Mutating a nanobody against a DUF4160 domain-containing protein

The target was a DUF4160 domain-containing protein from the Bacteroidota/Chlorobiota group: MPKLLIIGKFVFTIFSADIEEKRRHVHIISKKGRKYIVAKIWLEPNIEVEKTGNFSKEEINTILKLIEENSVIINEQLDLFYKGEKVKSIKLK

The starting binder was a 113-residue nanobody: DVQLVESGGGLVQPGGSLRLSCAASESIFKRFGLAWYRQGPGEQRELVAVINTRGTTFYADSVKGRFTISRDNAKNMVYLLMSNLRPEDTAVYYCNRNRRAPWGQGTQVTVSS

Predicted starting complex, target first:
Amino acid sequence: MPKLLIIGKFVFTIFSADIEEKRRHVHIISKKGRKYIVAKIWLEPNIEVEKTGNFSKEEINTILKLIEENSVIINEQLDLFYKGEKVKSIKLK
Amino acid sequence: DVQLVESGGGLVQPGGSLRLSCAASESIFKRFGLAWYRQGPGEQRELVAVINTRGTTFYADSVKGRFTISRDNAKNMVYLLMSNLRPEDTAVYYCNRNRRAPWGQGTQVTVSS
């Protein structure tokens, strides 16, 4: 499971099983208490929430803003994934 | 609708410098990180430099130490300062919010003696 981008508590990733999914998307993983929660956000044709994954509405709004702010890097990392190339995680503050 | 306009390209000698400008609408500038891409003759379009809305930057390895991306929030402008230019930097340079958004006309940079 390649990590694309890490910003604070949010890990933006893509699951290796999703290599056959034609619709571009990203998963967001974060720790909540003792468990990890996972959201799914479509990037095509527009940014759209598929699953909120127990993130709060405020957290989802933050995730959507972070996707817009960093869509260049997210898409470059996804392009590497779909090419079968190694993806090195990028951490931002 | 194309809301990003590139300018500042031209002919420059190797070792020279040039500053490209990307004029953005307020709505695009405030919401999205922006990047410079380039496409050389017979080449695929490649990422050059990125700046997000908070000023965080990222550079392709081929331009690290030579190019600087910056933003002017008062003017809604993103700049690419290119230094120590080489013939292989010859390309049409594009500003965009990602590869999948509509492309502008770009601005030609030619590095030749």

The site was a largely helical stretch of the target, where hydrophobic Val72 and Ile73 lay among acidic Glu68, Glu69, Glu76 and Asp79, with loop residues Arg24 and Glu44 alongside. The binder met it mainly through three loops, CDR1, CDR2 and CDR3. Numbering is sequential along each chain, not by an antibody scheme.

All structures and effects described here are unverified predictions from a structural model. Each variant was made from, and compared with, the best design so far, called the incumbent.

Gly33Gln/Asn52Ser changed a CDR1 glycine that made a backbone-to-backbone hydrogen bond with target Glu69, and a CDR2 asparagine that hydrogen-bonded to target Asn70. This variant was predicted to bind far less strongly. Gln33 kept the backbone bond and reached target Asn70 and Ile73, but Ser52 lost the asparagine's bond and the binder shifted. Making room for a side chain at position 33 may have cost more than its contacts repaid.

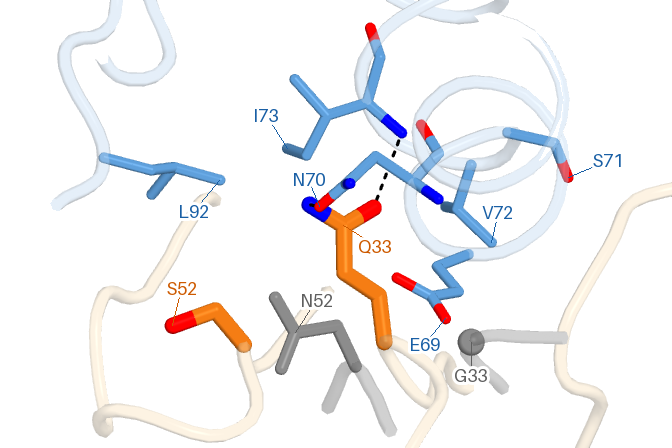
Gly33Gln/Asn52Ser near target Glu69, Asn70 and Ile73, with old side chains gray, new ones orange and target residues blue. These views use one predicted model apiece and draw its polar contacts as dashes; the description keeps to bonds found in a majority of the models.

Ala35Leu/Arg100Glu enlarged a CDR1 alanine resting on target Val72 and reversed the charge of a CDR3 arginine that lay against target Arg24 and salt-bridged to Glu44. In this binder, the pair sharply reduced predicted binding. No reliable bound arrangement emerged. Leucine may have crowded the valine, or repulsion from target Glu44 may have outweighed any attraction to Arg24.

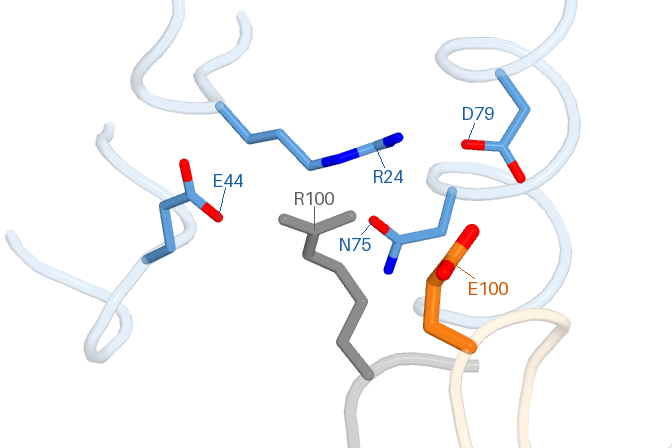
Arg100Glu beside target Arg24, Glu44, Asn75 and Asp79.

Phe32His/Thr53Asn altered a CDR1 ring lying against target Glu68 and a CDR2 threonine touching target Glu69. The change decreased the binder's computed affinity. Asn53 kept its contact, but His32 only grazed the helix, and binder Gly33 and Arg97 lost their backbone hydrogen bonds. The smaller ring perhaps seated CDR1 less well.

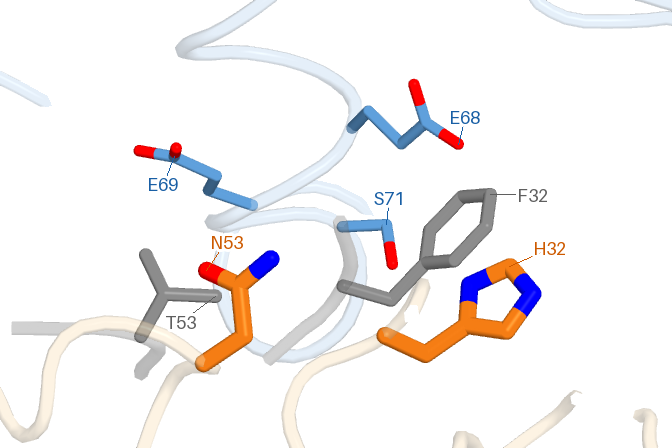
Phe32His/Thr53Asn beside target Glu68, Glu69 and Ser71.

Phe32Asp/Leu34Tyr replaced the same ring on target Glu68, along with a CDR1 leucine that brushed target Val72. Placed in the incumbent, the pair seemed highly unfavorable to modelled binding. The model could not place the binder with confidence. Aspartate would bring negative charge to an acidic patch, and tyrosine might have distorted the loop.

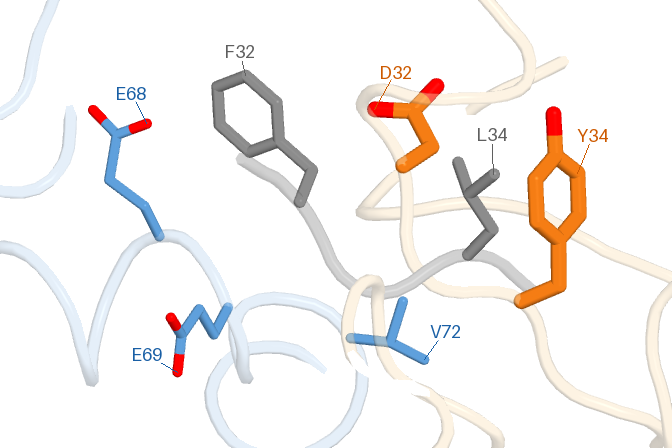
Phe32Asp/Leu34Tyr near target Glu68, Glu69 and Val72.

Arg99Gln/Arg100Gly removed two CDR3 arginines, salt-bridged to target Glu76 and Glu44 respectively. With these mutations, the binder was expected to grip the target worse. Gln99 found target Ile47, Ser71 and the backbone of Leu43, while Gly100 made no lasting contact. The new contacts apparently did not make up for the arginines.

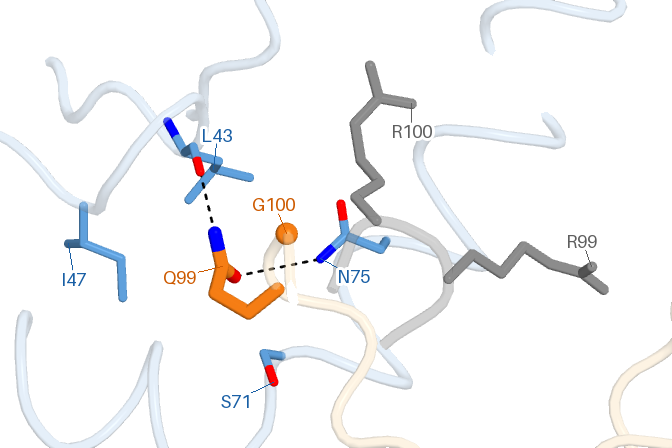
Arg99Gln/Arg100Gly near target Leu43, Ile47, Ser71 and Asn75, with the old binder laid onto the new pose.

Phe32Tyr/Phe58Leu added a hydroxyl to the ring on target Glu68 and trimmed a CDR2 residue lying on target Ile73 and Ile90. The variant was predicted to bind more strongly and became the incumbent. Both new residues kept the old partners, and binder Val50 lost touch with target Ile73, so the contacts did not explain the gain.

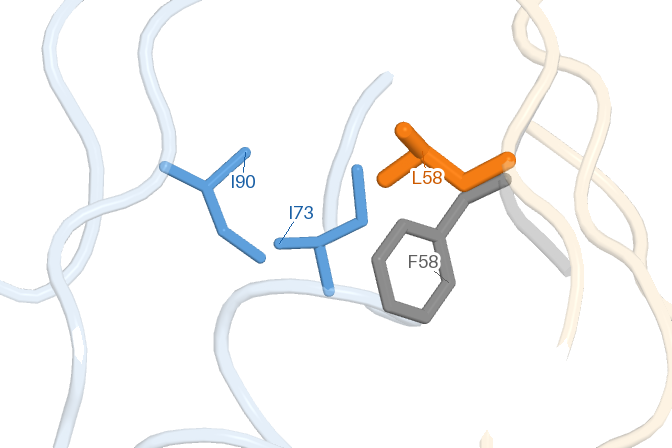
Phe58Leu against target Ile73 and Ile90.

Arg31His/Arg54Ile replaced arginines in CDR1 and CDR2 that formed salt bridges with target Glu68 and Glu69 respectively. In this binder, the pair greatly reduced computed binding. His31 hardly reached the glutamates, and Ile54 had no steady partner. Losing positive charge opposite this acidic patch was the likely cause.

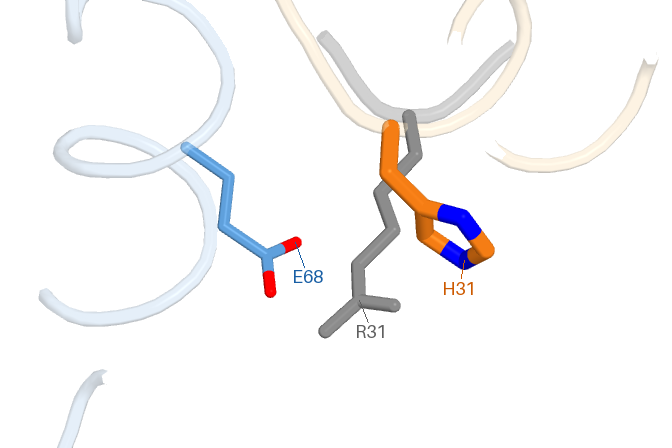
Arg31His beside target Glu68.

Arg31Glu/Asn98Phe reversed the charge paired with target Glu68 and put a ring in place of a CDR3 asparagine resting on target Asn75. The change steeply decreased predicted affinity. No convincing complex was found. Glutamate facing glutamate should repel, and phenylalanine may have been too bulky for its polar surroundings.

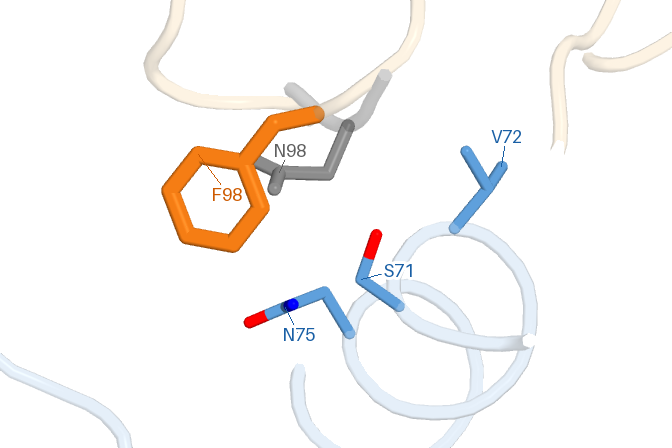
Asn98Phe near target Ser71, Val72 and Asn75.

Arg54Tyr/Arg100Asn exchanged the arginines bridging to target Glu69 and Glu44 for neutral residues. In the incumbent, these mutations appeared very unfavorable to modelled binding. Tyr54 hydrogen-bonded to target Glu69, but Asn100 scarcely met Glu44, and binder Arg99 left target Glu76 for Arg24 and Asn75. A neutral hydrogen bond was probably poor compensation for the lost charge pairs.

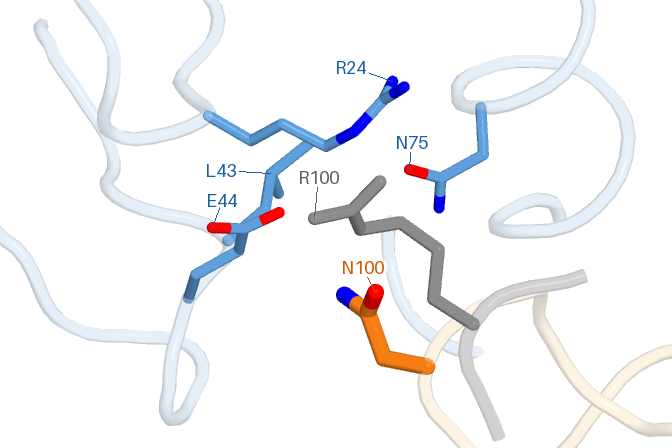
Arg100Asn near target Arg24, Leu43, Glu44 and Asn75.

Asn52Val/Arg100Met put hydrophobic residues where the binder had hydrogen-bonded to target Asn70 and touched target Arg24 and Glu44. With this pair, the binder was predicted to hold the target less well. Val52 made only glancing contact, and Met100 stayed against target Arg24 without the bridge to Glu44. Methionine seemingly supplied arginine's length but missed its charge, though valine may have shared the blame.

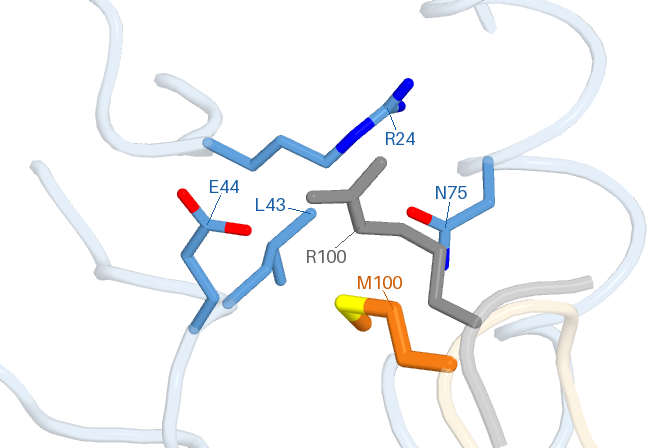
Arg100Met near target Arg24, Leu43, Glu44 and Asn75.

Ala35Trp/Val50Phe placed aromatic rings at CDR1 and CDR2 positions that both rested on target Val72. The variant was expected to bind much less strongly. Its position on the target was left unresolved. The small residues probably formed a hollow for the target's valine, which the rings would have filled.

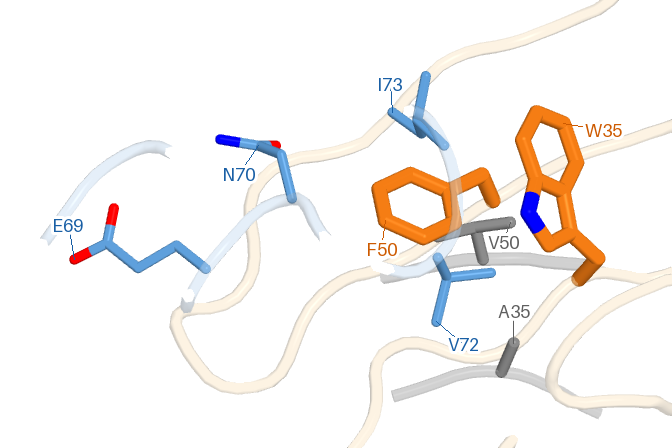
Ala35Trp/Val50Phe beside target Glu69, Asn70, Val72 and Ile73.

Asn98Leu/Arg100Gly changed the CDR3 residues touching target Asn75 and the target's Arg24 and Glu44 pair. In this binder, the mutations severely reduced predicted binding. No dependable pose remained. Arg100Gly had done less harm alongside Arg99Gln, hinting that Leu98 added to the damage, although that was in an earlier incumbent.

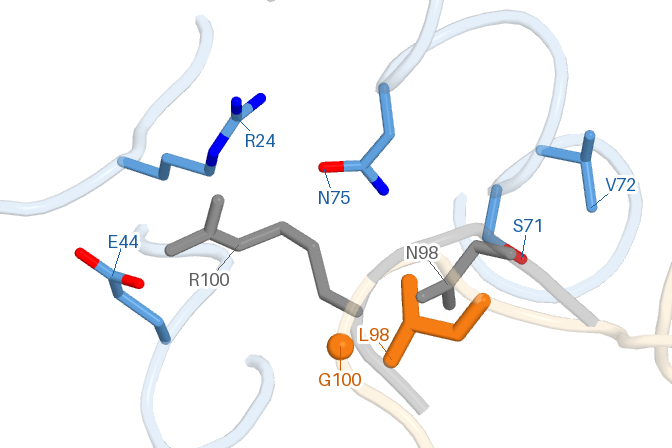
Asn98Leu/Arg100Gly near target Arg24, Glu44, Ser71 and Asn75.

Asn52Leu/Leu58Phe replaced the asparagine bonded to target Asn70 and restored the original ring at the position touching target Ile73 and Ile90. The change increased computed affinity, and this variant became the incumbent. Leu52 touched the target only lightly, while Phe58 now lay on target Ile73 and Leu92. Binder Arg31 and Arg97 gained backbone hydrogen bonds to target Glu69 and Val72, although binder Arg54 lost its salt bridge and Arg97 its bond to target Ser71. The benefit may have come from how the loops settled more than from leucine's own contacts.

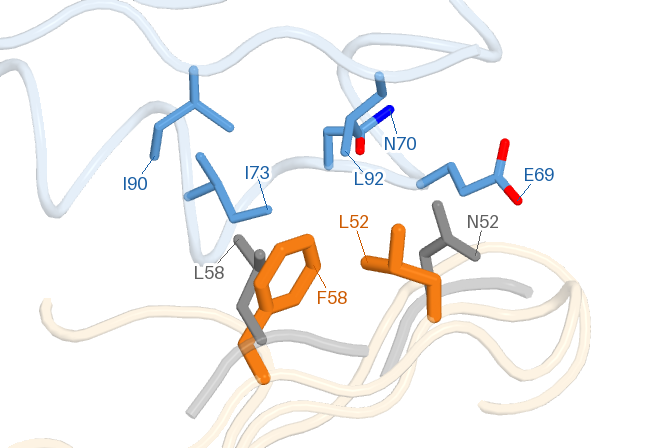
Asn52Leu/Leu58Phe near target Glu69, Asn70, Ile73, Ile90 and Leu92.

Thr53Val/Asn98Gln removed the hydroxyl from a threonine now hydrogen-bonded to target Glu69, and lengthened an asparagine that bonded to target Ser71 and touched Asn75. Placed in the incumbent, the pair seemed strongly unfavorable to predicted binding. Val53 still touched target Glu69 and Gln98 made a backbone hydrogen bond with target Asn75, but both earlier bonds were gone. These conservative-looking swaps probably disturbed closely fitted polar contacts.

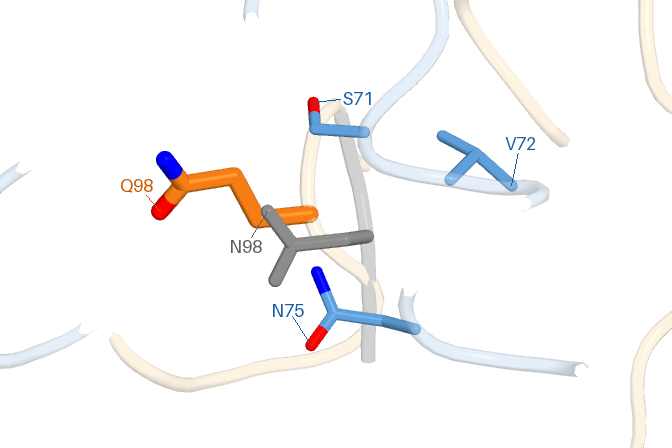
Asn98Gln beside target Ser71, Val72 and Asn75.

Gly33Asn/Asn98Gln combined that lengthening beside target Ser71 with a side chain on the glycine bonded to target Glu69. With these mutations, the binder's modelled grip was far worse. It found no trustworthy placement. Crowding at position 33 was plausible, but could not be separated from the effect of Gln98.

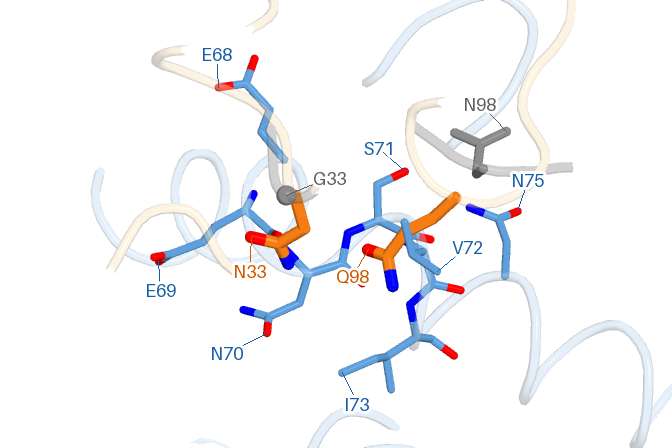
Gly33Asn/Asn98Gln near target Glu69, Asn70, Ser71 and Asn75, with the variant laid onto the earlier design's pose.

Asn98Asp/Arg99Ser gave a negative charge to the residue on target Ser71 and Asn75, and removed the arginine bridging to target Glu76. The variant was predicted to bind more strongly and became the incumbent. Asp98 kept the hydrogen bond to target Ser71 and now nestled against it too, while Ser99 hydrogen-bonded to target Asp79. Aspartate has nearly asparagine's shape and is a good acceptor for a serine hydroxyl, which may have helped, though either mutation could have driven the gain.

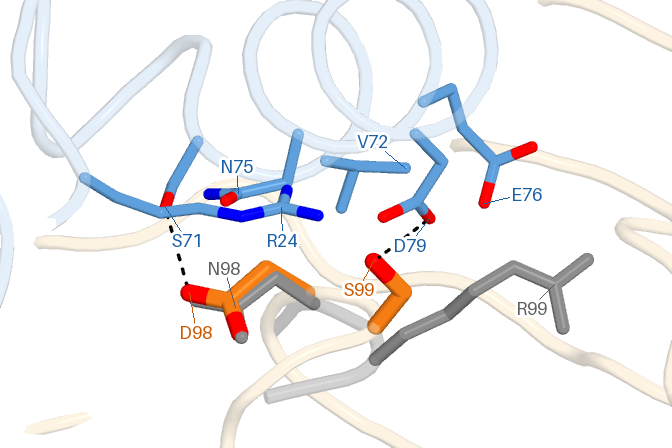
Asn98Asp/Arg99Ser beside target Ser71, Asn75, Glu76 and Asp79.

Gly33Thr/Phe58Leu put a branched residue in place of the glycine bonded to target Glu69, and leucine in place of the ring on target Ile73 and Leu92. In this binder, the pair greatly reduced expected binding. The model gave no clear docking. Leu58 had been tolerated in an earlier incumbent, so threonine crowding the helix was the likelier cause.

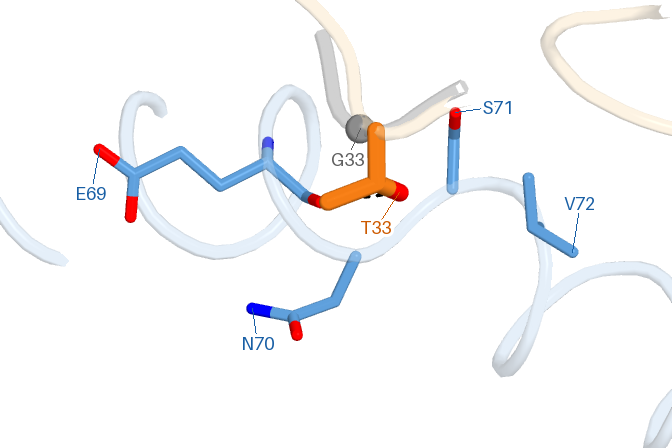
Gly33Thr beside target Glu69, Asn70, Ser71 and Val72.

The best design carried Phe32Tyr/Asn52Leu/Asn98Asp/Arg99Ser, had a confidently modelled interface, and was predicted to bind far better than the start: DVQLVESGGGLVQPGGSLRLSCAASESIFKRYGLAWYRQGPGEQRELVAVILTRGTTFYADSVKGRFTISRDNAKNMVYLLMSNLRPEDTAVYYCNRDSRAPWGQGTQVTVSS

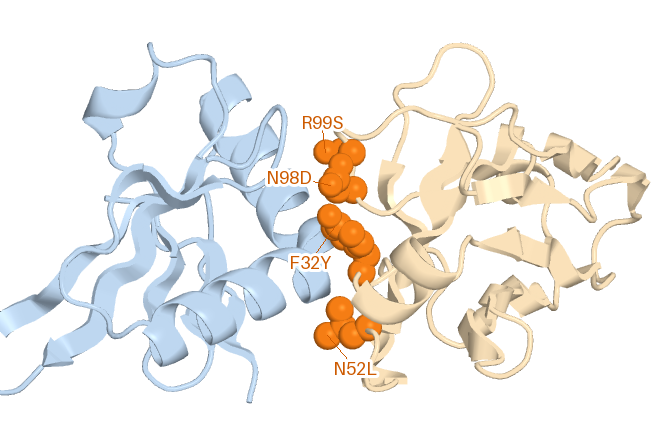
The final complex, with the target pale blue, the binder pale orange and side chains that differ from the start as orange spheres.

Overall, the predictions favored small binder residues at the center of the site: Gly33 for backbone contact with target Glu69, and Ala35 and Val50 around target Val72. Nearby, they favored a large aromatic ring at binder position 32 against target Glu68, and phenylalanine or leucine at 58 on target Ile73, with Leu52 accompanying the phenylalanine. The preferred polar contacts were short ones, from binder Thr53, Asp98 and Ser99 to target Glu69, Ser71 and Asp79 respectively.

The predictions also favored keeping binder Arg31 and Arg100 opposite target Glu68 and Glu44, whereas the salt bridges from binder positions 54 and 99 appeared dispensable. They disfavored added bulk at binder positions 33, 35, 50 and 98, and acidic residues at 31, 32 and 100. Because every variant changed two residues, each of these single-position preferences remains an inference.